Design review of a nanobody against a bacterial four helix bundle protein

The target was a four helix bundle protein from bacteria, with this sequence: MTETSNRSYKDLIVWQRAVKLCIDVYAATRRLPADERFGLCAQLRRAAVSVPSNVAEGYSRGTRPDYVRFLWVANGSLGELETQFLIVRELGFLDAPKVDALLANISEIIRLNRALIRSLTREVRP

The site was mostly helical and brought together residues from near both ends of the target chain. The binder was a nanobody (VHH) of 122 residues, which started as: QVQLQESGGGLVQPGGSLRLSCAASGFTLRDYVTYWVRQAPGEGREWVSVIKPGEGDTYYADSVKGRFTIARDNVKNTLYLLMDSLKSDDTAVYYCAADPNELLDIGYIPHWGQGTQVTVSS

Co-folded model of the target and the binder:
């Protein structure tokens, strides 16, 4: 268990939403065909875990450029998830309404993450 | 300068409703990320709801989704939290807070009101 400071990546709304996305992805991927256990299921889960992991790592680094770099890695993993769920939908592996809900959630997290990146690359006023 | 003043807290019975207000001065609410954040005795701060600048996309914590509504009145420069179906777990000091940046990091918000007490009890 990590001892807390006054500030933590856990206070980031984007991190909190990304963790919930991971849980939803794990639940959804349990319903993929068994043949996909080492295919799309594994890929989706890896990309999903990467999102909050890179947000947390970026926050934990000591410089703003490092923070931004890891947020861009998280952004890449979100794009990977989006692409893979679009493939899942086209293949009919999951109900289209369920996939569309996951895609909407991914899009929202992309917007939150990009807004954070933009804020970190602008001059911050007191 | 940025100033925020909450009002509308009080004692209410479970299942009741309450509307919190936050009057803003020194800045335009529409240009800032604005928050309701609450803190129960002996606990850390918990974000409740967020409204973003411009078009005003809104976000809610799972614990309040479907029960609470954040709203912004750009004419009065006032932020509201409409609280329905209140539970004892909602008892806390509620803060209005604002950040010109879209960090969405409740550990780093620069501007806070003084807070208003909400107590939900029989």
């Amino acid at each position: 268990m990590t001892e807390t400071s006054n500030r933590s990546y856990k206070d980031l709304i984007v991190w909190q939403r990304a963790v919930k996305l991971c849980i939803d992805v794990y639940a959804a991927t349990r319903r993929l065909p068994a043949d996909e256990r080492f295919g799309l299921c594994a890929q989706l889960r890896r990309a999903a875990v990467s999102v909050p992991s890179n947000v947390a790592e970026g926050y934990s680094r000591g410089t703003r450029p490092d923070y931004v770099r890891f947020l861009w890695v998280a952004n890449g993993s979100l794009g990977e998830l989006e692409t893979q769920f679009l493939i899942v939908r086209e293949l009919g592996f999951l109900d289209a309404p369920k996939v569309d809900a996951l895609l909407a959630n991914i899009s929202e997290i992309i917007r939150l993450n990009r807004a954070l990146i933009r804020s970190l690359t602008r001059e911050v006023r007191p | 300068q940025v100033q925020l003043q909450e009002s509308g807290g009080g004692l209410v019975q479970p299942g009741g409703s309450l509307r919190l207000s936050c009057a803003a001065s020194g800045f335009t609410l529409r240009d800032y990320v604005t928050y309701w954040v609450r803190q129960a005795p002996g606990e850390g701060r918990e974000w409740v709801s967020v409204i973003k600048p411009g078009e005003g996309d809104t976000y809610y914590a799972d614990s309040v989704k479907g029960r609470f509504t954040i709203a912004r009145d750009n004419v009065k420069n006032t932020l509201y939290l409409l609280m329905d179906s209140l539970k004892s777990d909602d008892t806390a000091v509620y803060y209005c807070a604002a950040d010109p940046n879209e960090l969405l990091d409740i550990g780093y918000i620069p501007h806070w009101g003084q807070g208003t007490q909400v107590t939900v009890s029989s």

Residues are numbered sequentially along each chain, without an antibody numbering scheme. All structures and effects on binding were computed rather than measured.

In the starting design, much of the contact came from the binder's third variable loop, CDR3. Its L104 and I106 made backbone-to-backbone hydrogen bonds with target I13 and D11, respectively, while its L103 lay against target L116 and L120. From CDR2, binder Y59 rested on target E108 and L112. In the framework, binder W47 met target I13 and Q16, and binder D62 formed a salt bridge with target K20. Each trial was made on the best design so far, called the reference, and compared with it.

In trial 1, with G107->D in place, predicted binding was far weaker than for the reference. Binder G107, in CDR3, had only grazed target R7 and D11, and the aspartate variant could not be placed on the target with confidence. An acid near target D11 may have been repelled, or the loop may have needed the backbone freedom of glycine. The change was dropped.

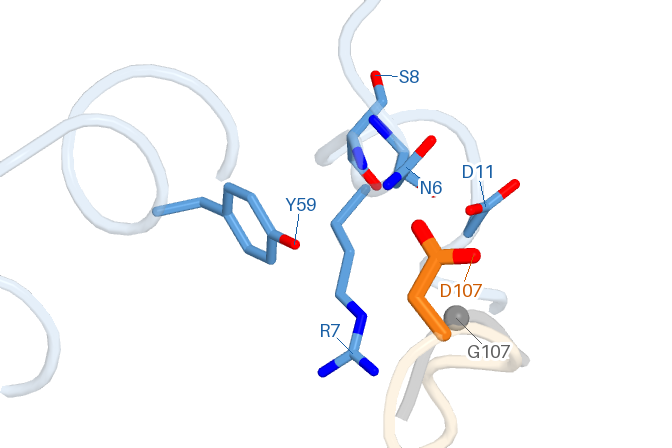
G107->D laid onto the earlier design's pose, with the old side chain gray, the new one orange, and target residues including R7 and D11 blue. Only one of the repeated predictions is pictured each time, with dashes for its possible hydrogen bonds; the text follows the consensus of the predictions, so the two can differ.

In trial 2, L104->I/D105->L appeared highly detrimental to predicted binding. In CDR3, binder L104 had nestled against target I13 and L112, and binder D105 had touched target L12 while sitting near the like charge of target D11. The variant had no reliable pose. Isoleucine branches closer to the backbone than leucine and may have fitted poorly, but losing the aspartate could also have mattered. The two effects could not be separated, and neither change was kept.

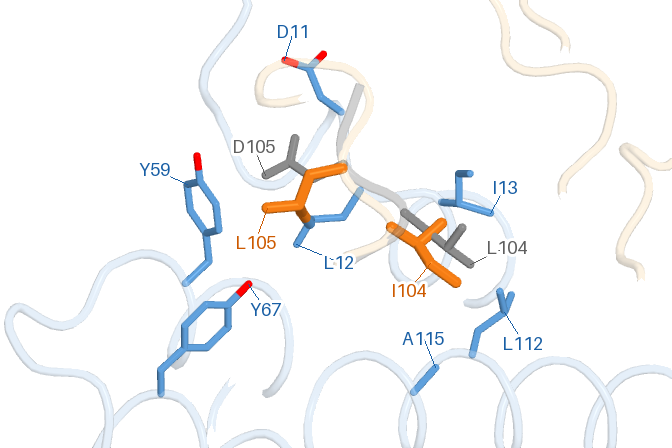
L104->I/D105->L, with target D11, L12, I13 and L112.

Introduced into the binder in trial 3, N101->T improved the predicted affinity. This CDR3 asparagine had brushed target S119 and R122, and the threonine retained only a faint contact with S119. These contacts did not explain the gain. The variant carrying T101 became the reference.

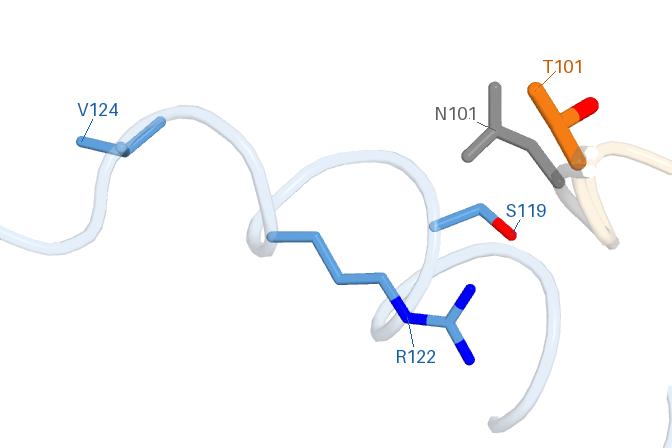
N101->T, with target S119, R122 and V124.

The takeaway for I109->L, in trial 4, was that predicted binding held steady. Neither side chain at this CDR3 position had a lasting contact with the target. Elsewhere, binder D62 gained packing against target K20, and binder E102 against target A115, without a clear benefit. The reference kept I109.

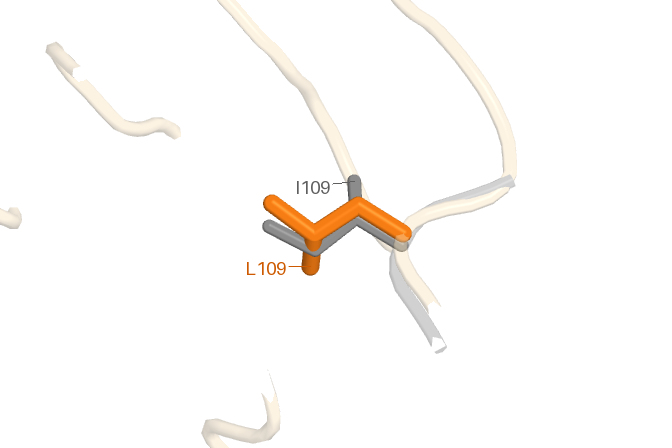
I109->L, with no target residue near enough to be drawn.

In trial 5, the expected effect of E102->L/D105->M on affinity was severely detrimental. Binder E102 had been linked to target S119 by a backbone hydrogen bond, and binder D105 had leaned on target L12. With both CDR3 acids replaced by hydrophobic residues, no dependable complex emerged. Removing negative charge may have been costly at a site rich in arginine, although neither change was tested alone. Both were discarded.

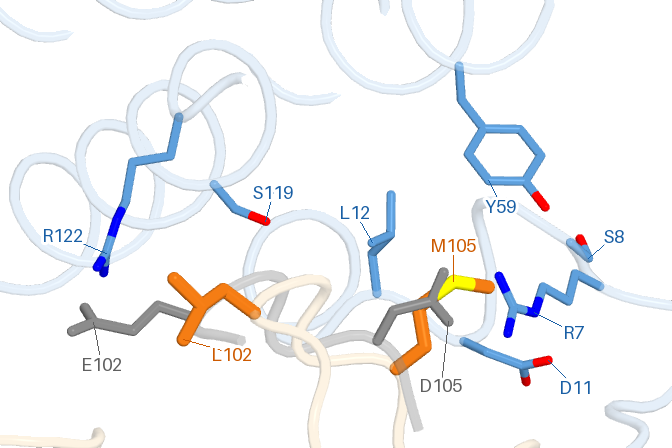
E102->L/D105->M, with target R7, D11, L12, S119 and R122.

The predicted binding outcome for K52->F in trial 6, set against the reference, was a large gain. The lysine in CDR2 had held a positive charge close to target R118, whereas the phenylalanine settled against target L112 and A115. Binder Y59 also gained a hydrogen bond to target R111, and binder D62 gained packing against target K20. The change probably both relieved a repulsion and covered a hydrophobic patch on the helix. F52 was carried forward with T101.

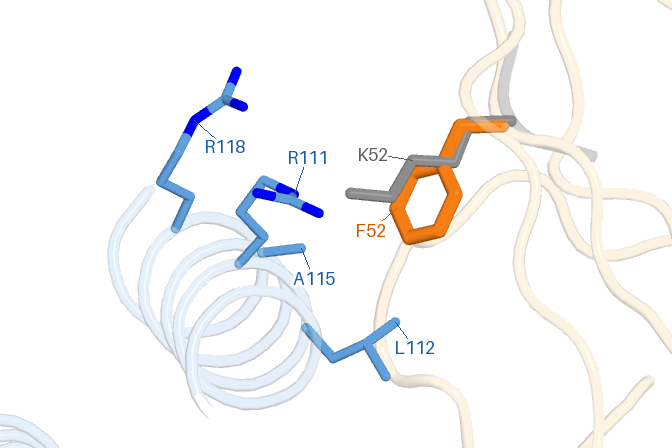
K52->F, with target R111, L112, A115 and R118.

With L104->V in place in trial 7, modelled binding was far weaker than for the reference. The valine preserved the backbone hydrogen bond and the packing with target I13, but no longer reached target L112. This suggested that hydrophobic character alone was insufficient here, and that the side chain needed the length to bridge the two parts of the site. Binder L104 stayed.

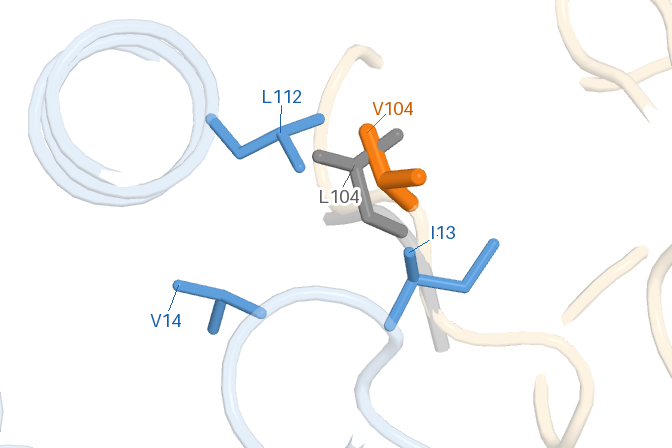
L104->V, with target I13, V14 and L112.

In trial 8, Y59->K in the binder appeared very harmful to computed binding. The CDR2 tyrosine had lain across target E108 and L112 and hydrogen bonded to target R111, while the lysine variant's placement was uncertain. Lysine could in principle pair with target E108, but it lacks a broad ring and would bring a positive charge near target R111. Either might have accounted for the loss, and the tyrosine was retained.

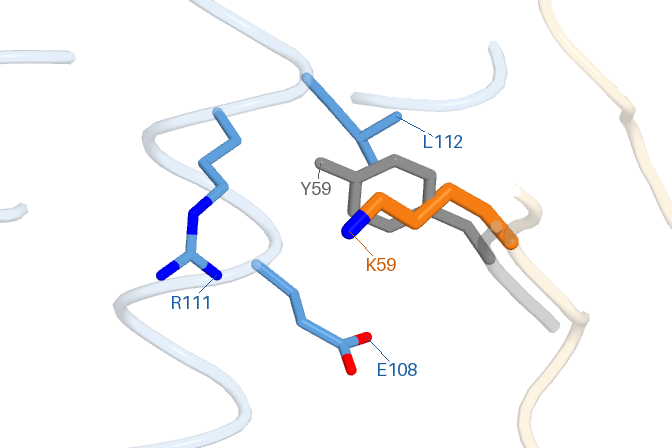
Binder Y59->K, with target E108, R111 and L112.

Introduced in trial 9, D105->S compromised the predicted affinity. In this reference, binder D105 formed a salt bridge with target R7 and touched target L12, despite the nearby negative charge of target D11. Serine packed against D11 instead and gave up both interactions. Binder L103 also lost its contact with target L116, and binder I106 lost one with target I13. The aspartate may therefore have helped to seat the surrounding loop, and it was kept.

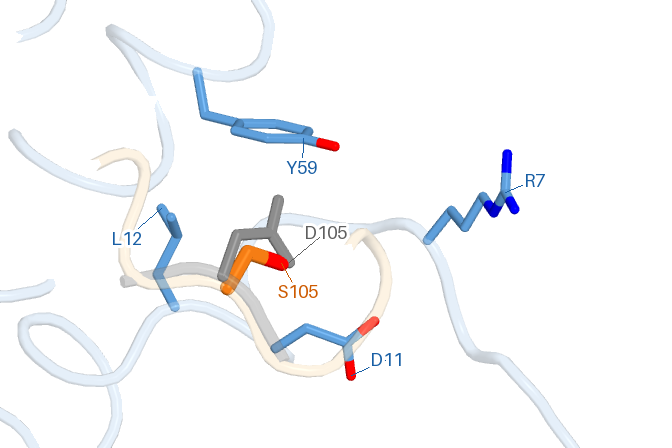
D105->S, with target R7, D11 and L12.

For binder Y59->R, in trial 10, the takeaway was that predicted binding deteriorated sharply. Arginine has a flat end group and can donate hydrogen bonds, yet it yielded no trustworthy pose to compare with the tyrosine's hold on target E108, R111 and L112. As with lysine, a long, flexible cation seemed a poor substitute for an aromatic ring. The reference was unchanged.

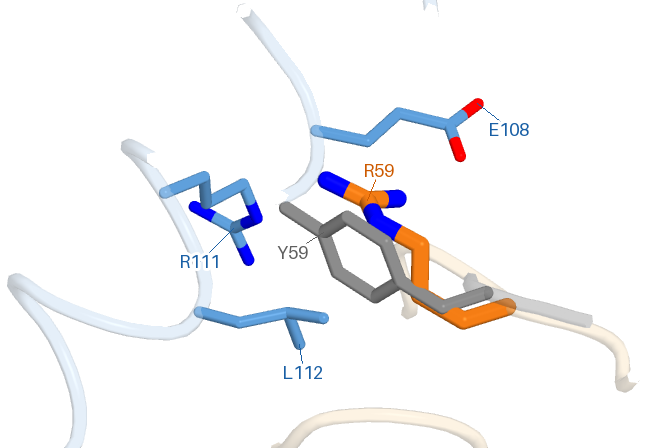
Binder Y59->R, with target E108, R111 and L112.

In trial 11, little or no effect on affinity was expected from T101->S. Serine, like threonine, only skimmed target S119. The threonine's methyl group thus seemed dispensable, with either small hydroxyl side chain serving at this edge of the interface. T101 remained in the reference.

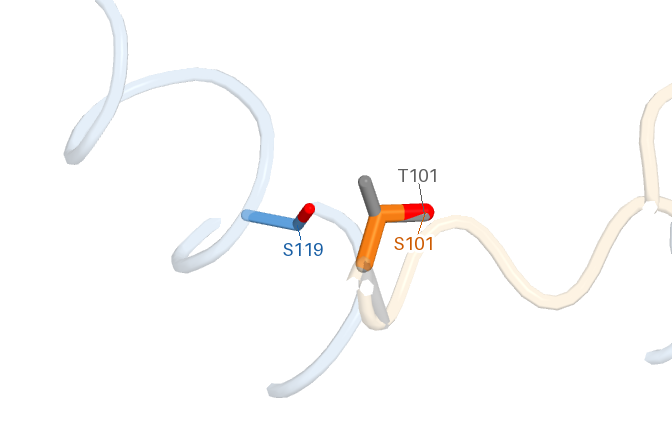
T101->S, with target S119.

The computed binding outcome for L104->W in trial 12 was a heavy loss relative to the reference. The leucine had fitted against target I13 and L112, but the tryptophan variant could not be positioned reliably. Its large ring system may have crowded that space and disturbed the backbone pairing with target I13. Together with the valine result, this pointed to a narrow tolerance for size, and the leucine stayed.

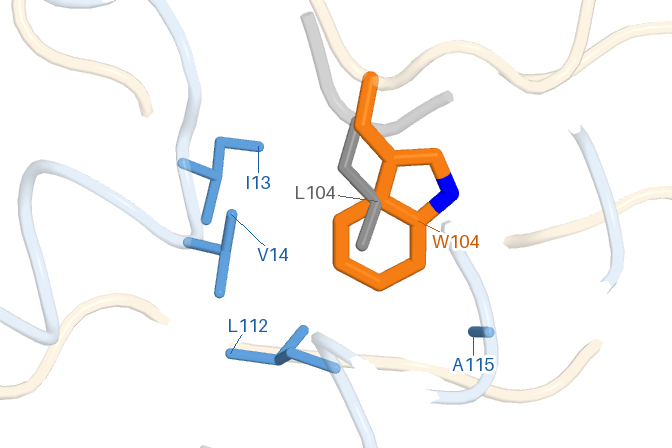
L104->W, with target I13, V14, L112 and A115.

With G54->R in place in trial 13, predicted binding was about the same as for the reference. Neither glycine nor arginine at this CDR2 position engaged the target consistently, which probably explained why so much added bulk and charge was tolerated. The change was not carried forward.

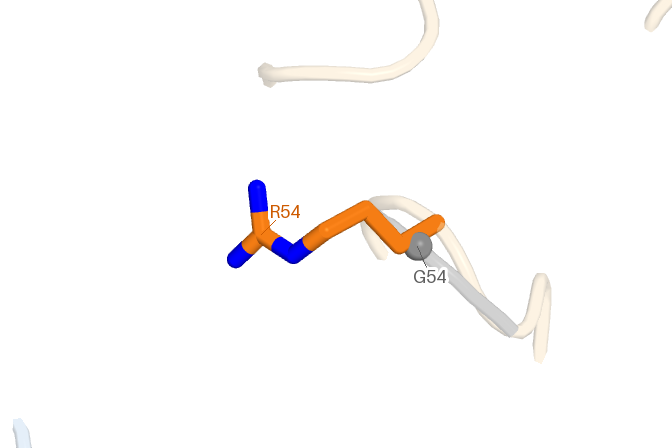
G54->R, with no target residue close enough to be shown.

In trial 14, F52->R appeared detrimental to modelled binding. Packing against target L112 and A115 disappeared, and a positive charge again stood near target R118. Target R111 lost its hydrogen bond with binder Y59 and formed a salt bridge with binder D57, which apparently did not make up the difference. Both basic residues seen at position 52 thus fared worse than phenylalanine, which was retained.

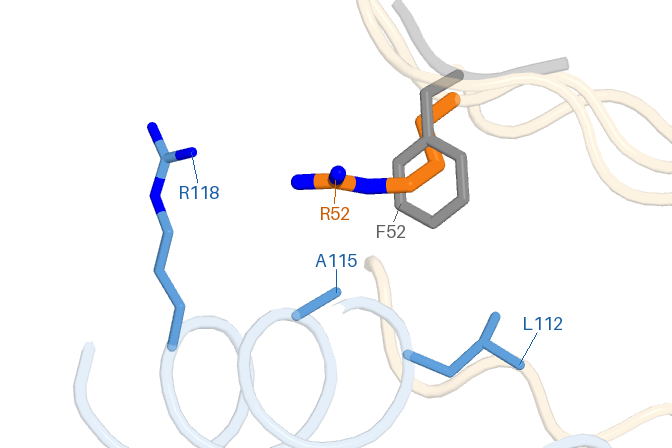
F52->R, with target L112, A115 and R118.

Introduced together in trial 15, L103->W/Y108->R improved the predicted affinity. In CDR3, binder L103 had contacted target L116, S119 and L120, and the tryptophan lay on L116 and L120. Binder Y108 had rested against target R7, whereas the arginine put a like charge near it. The broad tryptophan ring may have covered the target leucines well enough to outweigh that repulsion, but neither change was isolated and the contacts did not settle the cause. Both entered the reference.

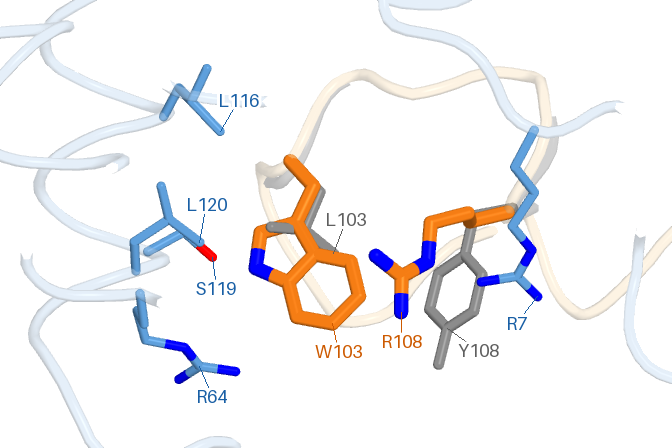
L103->W/Y108->R, with target R7, R64, L116, S119 and L120.

In trial 16, the expected effect of binder Y59->D on affinity was strongly detrimental. The aspartate formed a salt bridge with target R17, but sat near the like charge of target E108 and lost the tyrosine's packing and its hydrogen bond to target R111. Binder F52 also lost contact with target A115. Since charges of both signs had fared badly here, loss of the tyrosine's contacts was the likeliest common cause. The change was dropped.

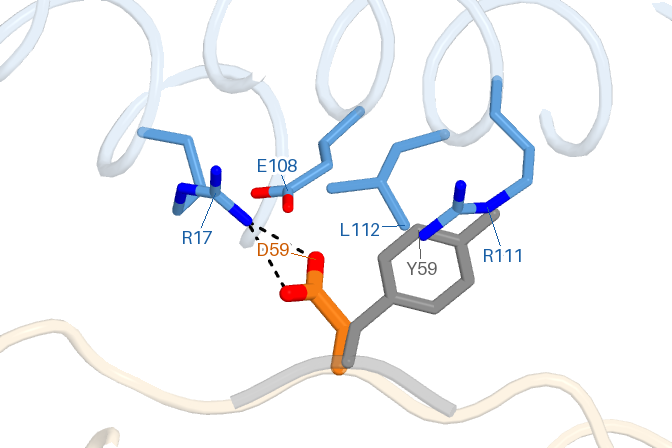
Binder Y59->D, with target R17, E108, R111 and L112.

The best design overall came from trial 15 and carried K52->F/N101->T/L103->W/Y108->R. It was predicted to bind far better than the start, with a confidently modelled interface. Its sequence was: QVQLQESGGGLVQPGGSLRLSCAASGFTLRDYVTYWVRQAPGEGREWVSVIFPGEGDTYYADSVKGRFTIARDNVKNTLYLLMDSLKSDDTAVYYCAADPTEWLDIGRIPHWGQGTQVTVSS

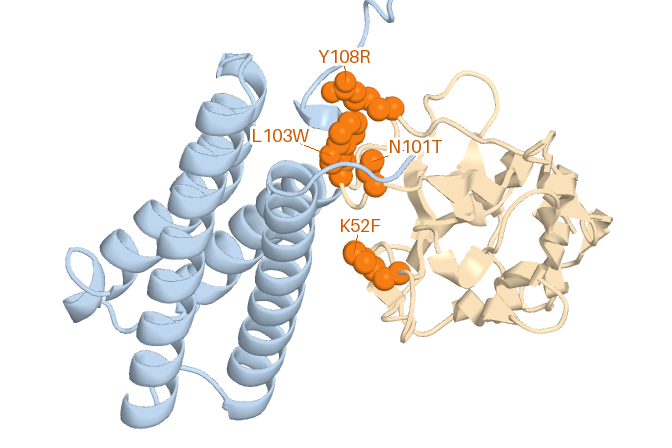
The whole final complex, with the target pale blue, the binder pale orange, and side chains that differ from the start as orange spheres.

Taken together, the predictions favored a binder that covered the hydrophobic surface around target I13, L112 and A115. That called for leucine at binder position 104 to span I13 and L112, tyrosine at 59 to combine packing with a hydrogen bond to target R111, and phenylalanine at 52 to lie on L112 and A115. Binder Y35 and W47 against target I13, and the backbone pairing of CDR3 with target D11 and I13, completed this core, although they were not tested directly.

Around the core, the predictions favored threonine or serine at binder position 101, and aspartate over serine at 105. Binder W103, over target L116 and L120, was supported only in combination with binder R108. Binder positions 54 and 109 were indifferent to the changes tried. The predictions argued against a positive charge at binder position 52, a charge of either sign at 59, a smaller or much larger side chain at 104, aspartate in place of G107, and the paired changes that traded CDR3 acids for hydrophobic residues.